Interviewer: The target is a bacterial polymerase nucleotidyl transferase domain-containing protein, with this sequence: MAKIIKEKFLINKIILFGSYAYGNPNNNSDIDICIITNDEKRKLEIIREIRKFVIPFLKAPLDLLVYKVEEFKNRAEIKSTIEYKIKNEGILL

The starting minibinder is: SSEAIFPIVIRILRAIFRRSSSARDRAALLRSVRRMARLYAAGGSRESQVYSALPSSLAREMEREERARQQ

Designer: Every structure and binding outcome here is an in silico prediction, not a measurement.

Interviewer: Does mutating the binder's methionine 36 to glutamate hurt binding?

Designer: No, it is predicted to help, and this variant becomes the reference. In the binder's second helix, Glu36 rests against target Phe57 as methionine did. Elsewhere, binder Phe6, Val9 and Ile16 gain contacts with target Phe53, Phe57 and Tyr20 respectively, and binder Arg24 no longer sits near the like-charged target Lys59. The benefit may therefore be indirect.

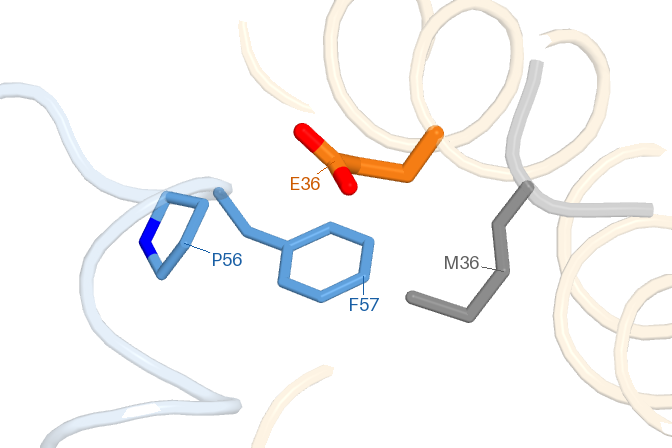
Methionine 36 to glutamate beside target Pro56 and Phe57, with the old side chain gray, the new one orange and target residues blue. These views use one predicted model apiece and draw its polar contacts as dashes; the text follows the consensus of the predictions, so the two can differ.

Interviewer: Would glutamate 3 to glutamine, isoleucine 5 to alanine, arginine 19 to histidine and serine 21 to leucine together tighten or loosen the grip?

Designer: Loosen it greatly, by the prediction, and no reliable bound arrangement emerges. In the reference, binder Ile5 nestles against target Ile50 and Phe53, while binder Glu3, Arg19 and Ser21 all hydrogen-bond to the target's backbone. Several anchors change at once, so none can take the blame alone.

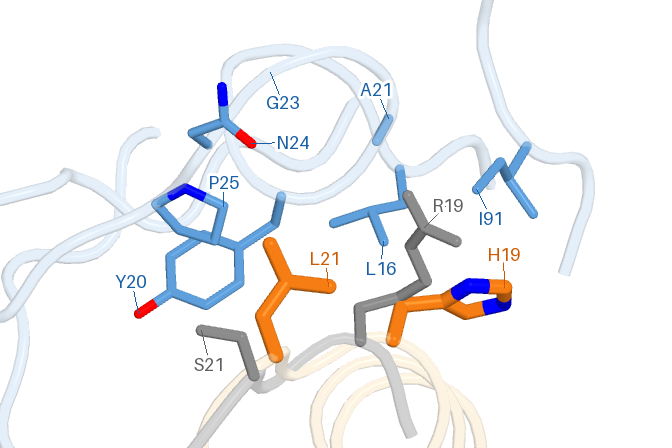
Arginine 19 to histidine and serine 21 to leucine, near target Tyr20, Ala21, Pro25 and Ile91.

Interviewer: Should glutamate 3 to leucine be considered a downgrade from the reference?

Designer: Yes, a predicted downgrade. Binder Ser1 and Glu3 lie in a short strand that pairs, backbone to backbone, with target Ile11 and Phe9. With leucine, both hydrogen bonds disappear. They involve no side chain, so leucine presumably alters how the strand settles.

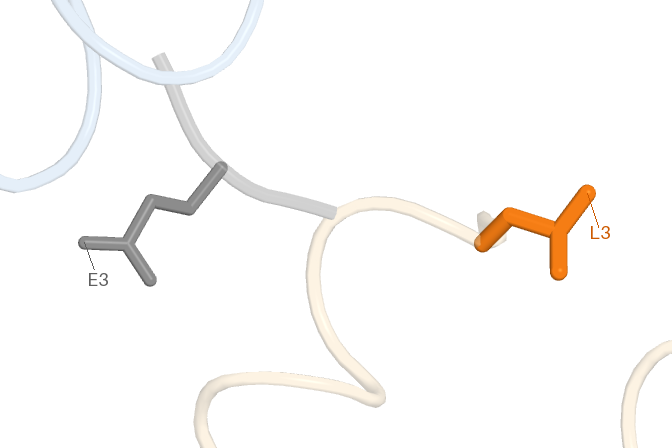
Glutamate 3 to leucine, with the old binder laid onto the new pose.

Interviewer: Suppose glycine 43 to asparagine were introduced. What would happen to binding?

Designer: Little change is expected. This binder loop position makes no lasting contact with the target as either residue, which probably explains why it accepts an added side chain.

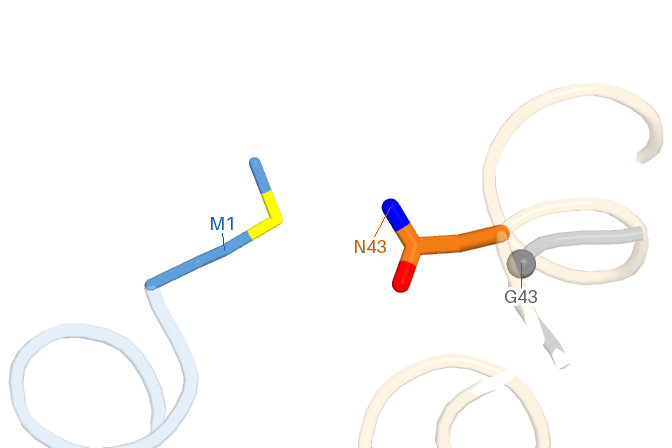
Glycine 43 to asparagine, with target Met1.

Interviewer: In what direction, if any, would alanine 4 to methionine, isoleucine 12 to methionine, leucine 13 to tyrosine and arginine 19 to phenylalanine move binding?

Designer: Sharply downward in the prediction. Binder Met12 and Tyr13 reach additional target residues, Met4 only grazes the surface, and Phe19 loses arginine's hydrogen bonds to the backbone of target Tyr20 and Ala21. The binder shifts and its strand unpairs. The extra packing apparently cannot compensate, though no single mutation is isolated.

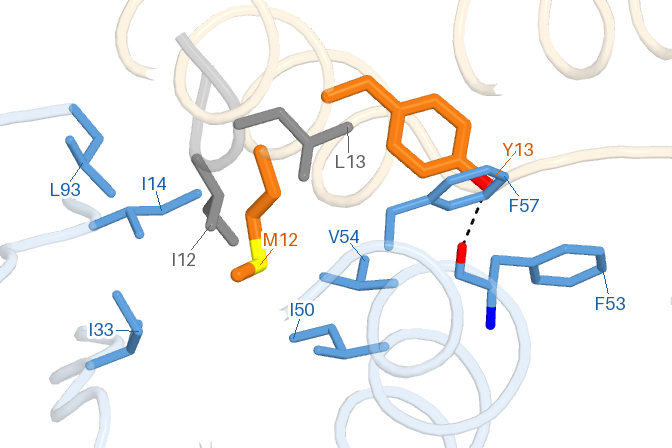
Isoleucine 12 to methionine and leucine 13 to tyrosine, among target Ile33, Ile50, Phe53, Val54 and Phe57.

Interviewer: Tell me plainly whether arginine 24 to glutamate helps or harms binding.

Designer: Neither, really, as modelled. Neither residue holds a steady contact with the target, and neighboring binder Asp25 merely rearranges its contact with target Asn27. Charge at position 24 seems to matter little, and the reference keeps arginine.

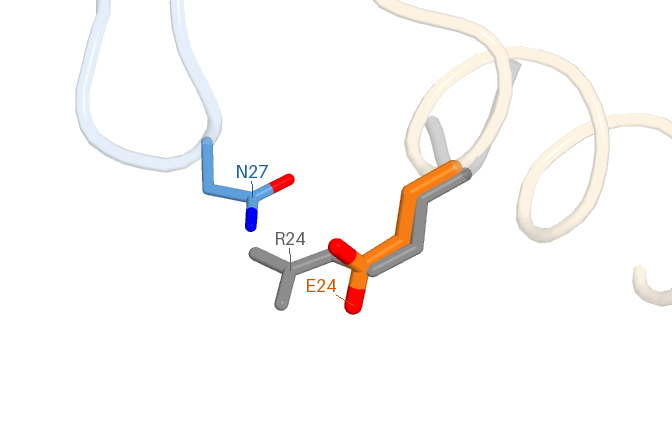
Arginine 24 to glutamate, with target Asn27.

Interviewer: Does tyrosine 51 to phenylalanine hurt binding?

Designer: No, predicted binding is essentially unchanged. Either ring, projecting from the binder's third helix, leans on target Ile5. The mutation removes only a hydroxyl group, which appears dispensable.

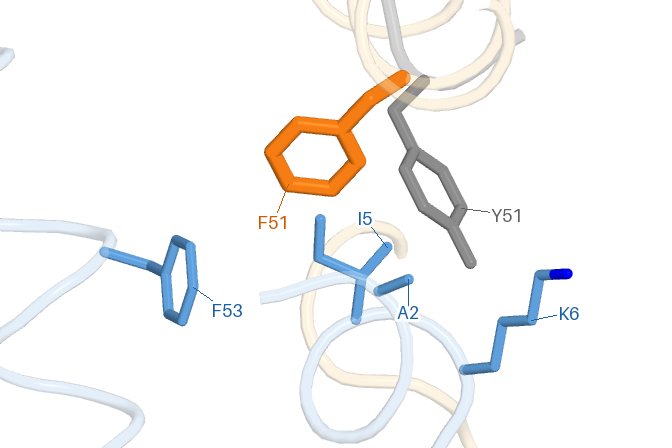
Tyrosine 51 to phenylalanine, near target Ala2, Ile5, Lys6 and Phe53.

Interviewer: Would serine 21 to aspartate tighten or loosen the grip?

Designer: It is predicted to loosen it considerably. Binder Ser21, in the loop after the first helix, hydrogen-bonds to the backbone of target Pro25. Aspartate loses that bond, the binder shifts, and the strand pairing goes too. A plausible reason is that serine's hydroxyl can donate a hydrogen bond to a carbonyl, whereas a charged carboxylate cannot.

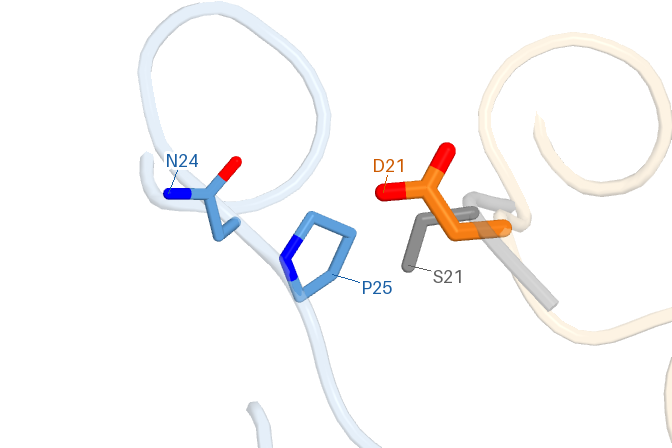
Serine 21 to aspartate, beside target Asn24 and Pro25.

Interviewer: Is the tyrosine 51 to lysine variant a downgrade from the reference?

Designer: No, the prediction is essentially a lateral move. Lysine still meets target Ile5 and also reaches target Phe53, while binder contacts with target Asn27 and Lys6 fall away elsewhere. Its long hydrocarbon stem can probably stand in for either aromatic ring. Tyr51 stays.

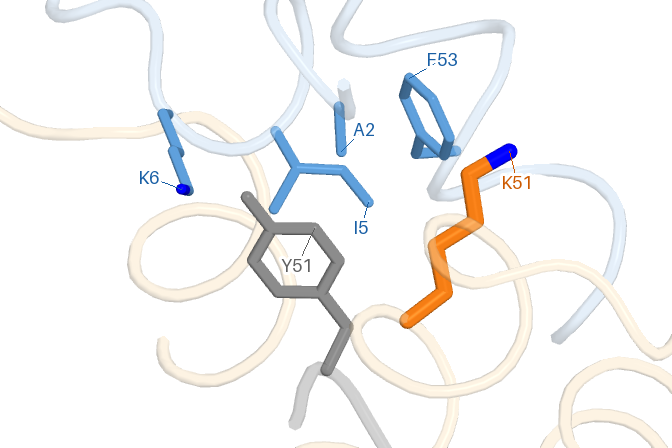
Tyrosine 51 to lysine, near target Ala2, Ile5, Lys6 and Phe53.

Interviewer: Suppose we mutate serine 1 to leucine. What happens to binding?

Designer: It is expected to weaken severely. The binder's first residue leaves its backbone partner, target Ile11, and lies against target Arg42, Glu45 and Glu49 instead. Binder Glu3 loses its pairing as well. The greasy side chain may draw the terminus away from its strand position.

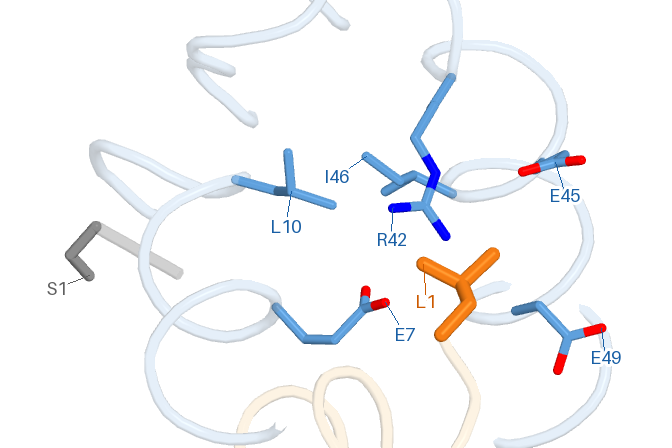
Serine 1 to leucine near target Arg42, Glu45 and Glu49, with the old binder laid onto the new pose.

Interviewer: Which way, if any, would glutamate 3 to asparagine, phenylalanine 6 to isoleucine, isoleucine 8 to aspartate and valine 9 to alanine move binding?

Designer: Downward, as computed. Binder Ile6 still touches target Phe53, but Asn3 loses the strand pairing. Binder Asp8 puts a charge against target Ile11 and Ile14, and the smaller Ala9 no longer reaches target Val54 or Phe57. Any of these could contribute.

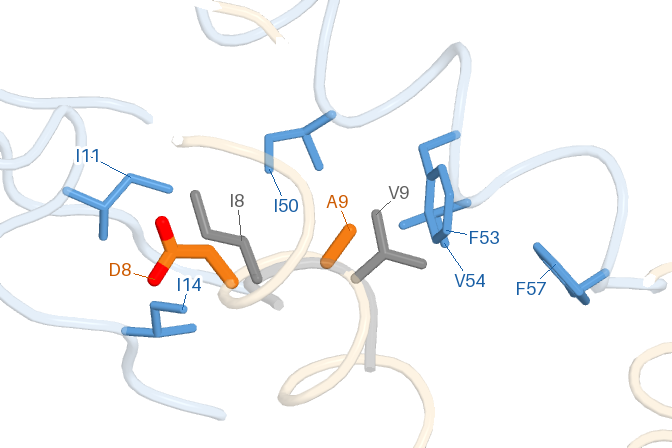
Isoleucine 8 to aspartate and valine 9 to alanine, among target Ile11, Ile14, Ile50, Phe53, Val54 and Phe57.

Interviewer: Plainly, does glutamate 3 to proline help or harm?

Designer: It harms predicted binding. The backbone bonds to target Phe9 and Ile11 vanish, and proline only brushes target Ile5. Proline lacks a backbone amide hydrogen and suits strand pairing poorly, but leucine loses the same bonds, so giving up glutamate may itself matter.

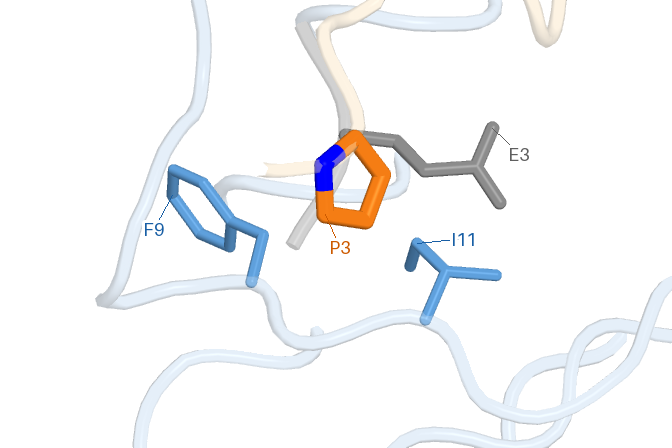
Glutamate 3 to proline, with target Phe9 and Ile11.

Interviewer: Does isoleucine 12 to proline hurt binding?

Designer: Yes, badly, according to the prediction, which cannot place the binder with confidence. Binder Ile12 normally sits against target Ile33 and Val54 from the middle of the first helix. Proline there probably disrupts the helix that presents much of the hydrophobic binding face.

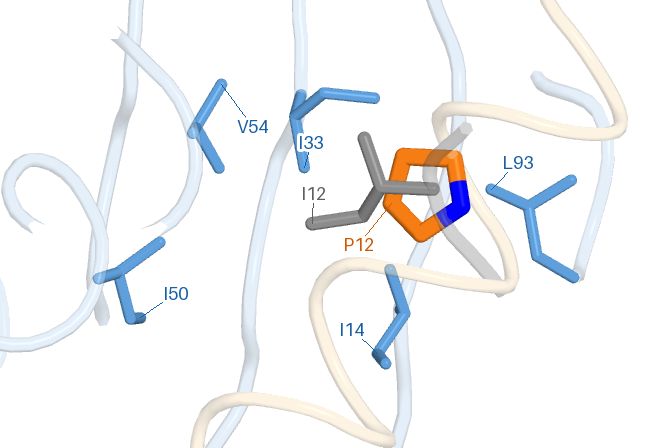
Isoleucine 12 to proline, among target Ile14, Ile33, Ile50, Val54 and Leu93.

Interviewer: Would phenylalanine 6 to histidine tighten or loosen the grip?

Designer: The modelled grip loosens drastically, leaving no trustworthy pose to inspect. In the reference, binder Phe6 lies against target Phe53. The more polar histidine may suit that nonpolar neighbor poorly, though this contact alone hardly explains so large a drop.

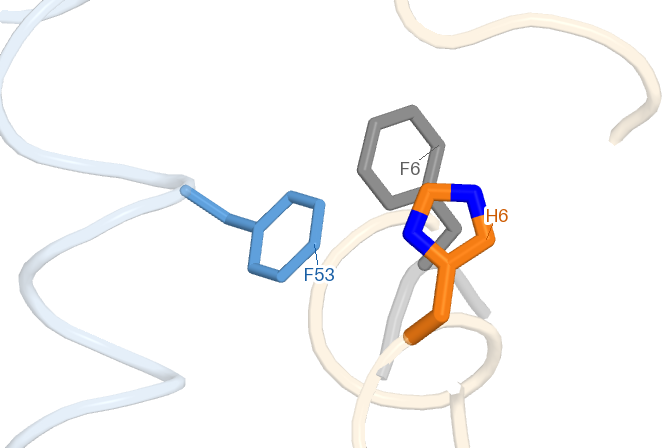
Phenylalanine 6 to histidine, beside target Phe53.

Interviewer: Should glutamate 3 to arginine count as a downgrade?

Designer: Yes, a large one in the prediction. Arginine finds no stable partner, and the bonds to target Phe9 and Ile11 are lost again. Reversing the charge near a lysine-rich stretch of the target might add a penalty, but the contacts do not establish that.

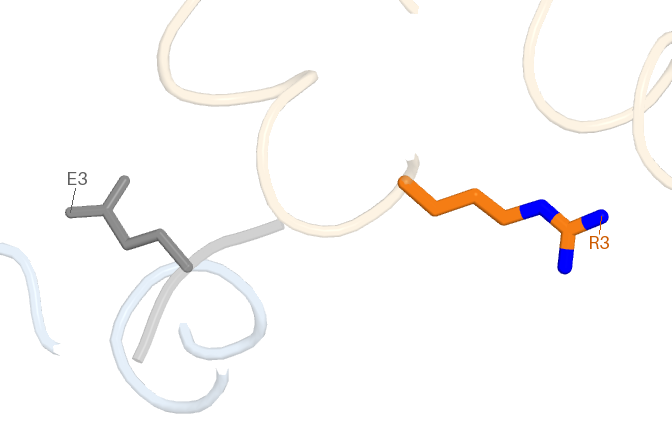
Glutamate 3 to arginine, with the old binder laid onto the new pose.

Interviewer: Suppose glutamate 3 to phenylalanine, serine 20 to glutamine, tyrosine 51 to arginine and leucine 54 to glutamine were introduced. What would happen?

Designer: Predicted binding would weaken greatly. Binder Phe3 trades strand pairing for contact with target Phe53, and Arg51 lets go of target Ile5. Binder Gln20 gains a hydrogen bond to target Tyr20, while position 54 stays off the interface. The result fits the other position 3 variants, though the causes cannot be separated.

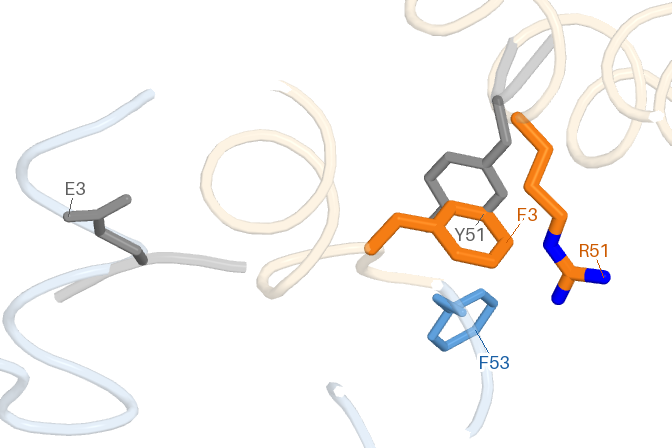
Glutamate 3 to phenylalanine and tyrosine 51 to arginine near target Phe53, with the old binder laid onto the new pose.

Interviewer: In what direction, if any, would phenylalanine 6 to leucine, isoleucine 16 to valine, aspartate 25 to isoleucine and valine 33 to threonine move binding?

Designer: Upward in the prediction, making this variant the reference. Binder Val16 keeps target Tyr20 and Ile31 and adds Leu58, which binder Leu13 now also reaches. Binder Thr33 stays against target Phe57, joined by binder Pro55. Meanwhile, binder Leu6 leaves target Phe53, and Ile25 touches target Asn27 without aspartate's hydrogen bond. Broader packing around target Phe57 and Leu58 may outweigh those losses, but this variant alone cannot assign credit.

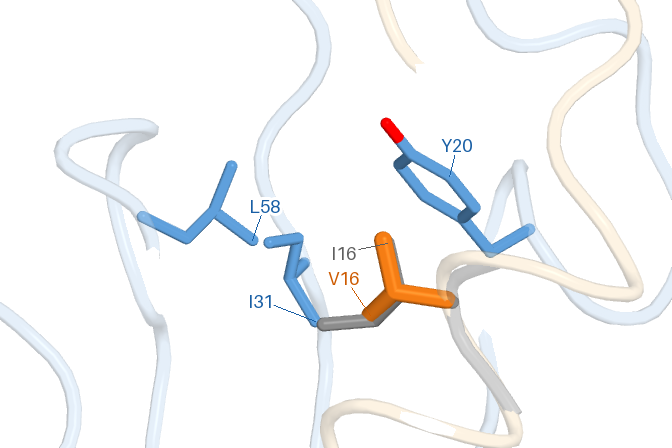
Isoleucine 16 to valine, among target Tyr20, Ile31 and Leu58.

Interviewer: Tell me plainly whether glutamate 3 to leucine, leucine 6 to phenylalanine, isoleucine 25 to aspartate and glutamate 36 to asparagine help or harm.

Designer: Together they do great harm to predicted binding. Binder Phe6 regains target Phe53, Asp25 stays beside target Asn27, and Asn36 hydrogen-bonds to the backbone of target Pro56. But the binder shifts, losing its strand pairing and contacts with target Leu58. Leu3 is a likely contributor, since it is unfavorable alone in the earlier reference.

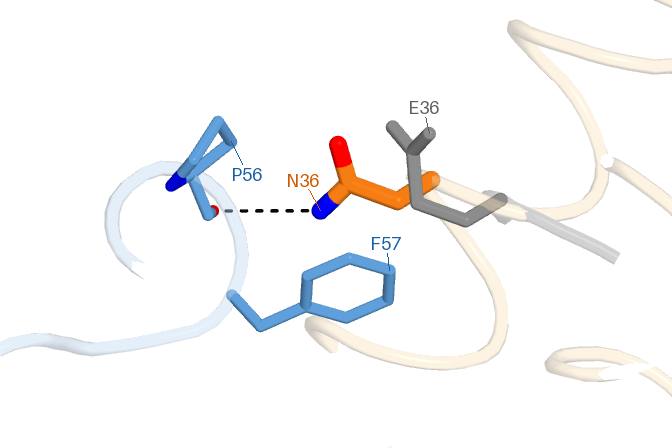
Glutamate 36 to asparagine, beside target Pro56 and Phe57.

Interviewer: Does threonine 33 to valine hurt binding?

Designer: Yes, it is predicted to hurt. Both residues touch target Phe57, but with valine, binder Val16 loses target Leu58 and binder Pro55 loses target Phe57. This single reversal indicates that Thr33 contributes in the current reference. The two side chains are similar in shape, so the hydroxyl may subtly influence how the helices sit.

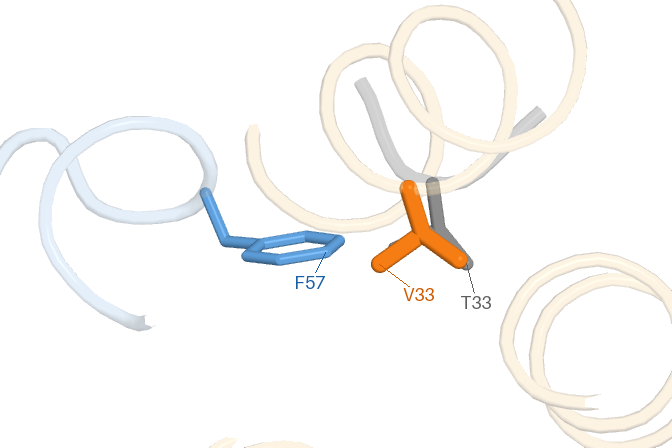
Threonine 33 to valine, beside target Phe57.

Interviewer: Which design comes out best overall?

Designer: The predicted best carries methionine 36 to glutamate, phenylalanine 6 to leucine, isoleucine 16 to valine, aspartate 25 to isoleucine and valine 33 to threonine. Its sequence is: SSEAILPIVIRILRAVFRRSSSARIRAALLRSTRREARLYAAGGSRESQVYSALPSSLAREMEREERARQQ

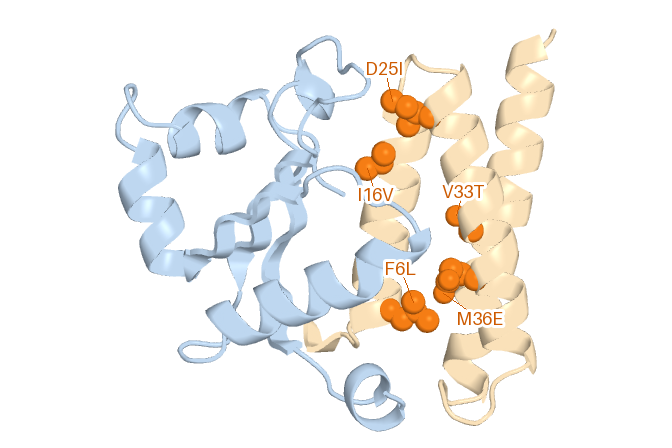
The final complex, with the target pale blue, the binder pale orange and side chains that differ from the start as orange spheres.

Interviewer: What does this target want from a binder?

Designer: The predictions favor a short strand, with Ser1 and Glu3, paired to target Ile11 and Phe9. They favor aliphatic side chains at binder positions 5, 8, 9, 12, 13 and 16, covering the hydrophobic surface that includes target Ile33, Ile50, Phe53 and Phe57. Beyond those, binder Arg19 and Ser21 appear useful as hydrogen-bond donors to the target's backbone, although only serine is tested alone. The second helix gathers around target Phe57, with threonine preferred over valine at binder position 33 and glutamate over methionine at 36.

Binder positions 24, 43 and 51 tolerate the single mutations tried. The predictions disfavor replacing Glu3, or placing leucine at 1, histidine at 6, proline at 12 or aspartate at 21. Every variant seen to lose the strand pairing fares worse, whatever contacts it gains elsewhere.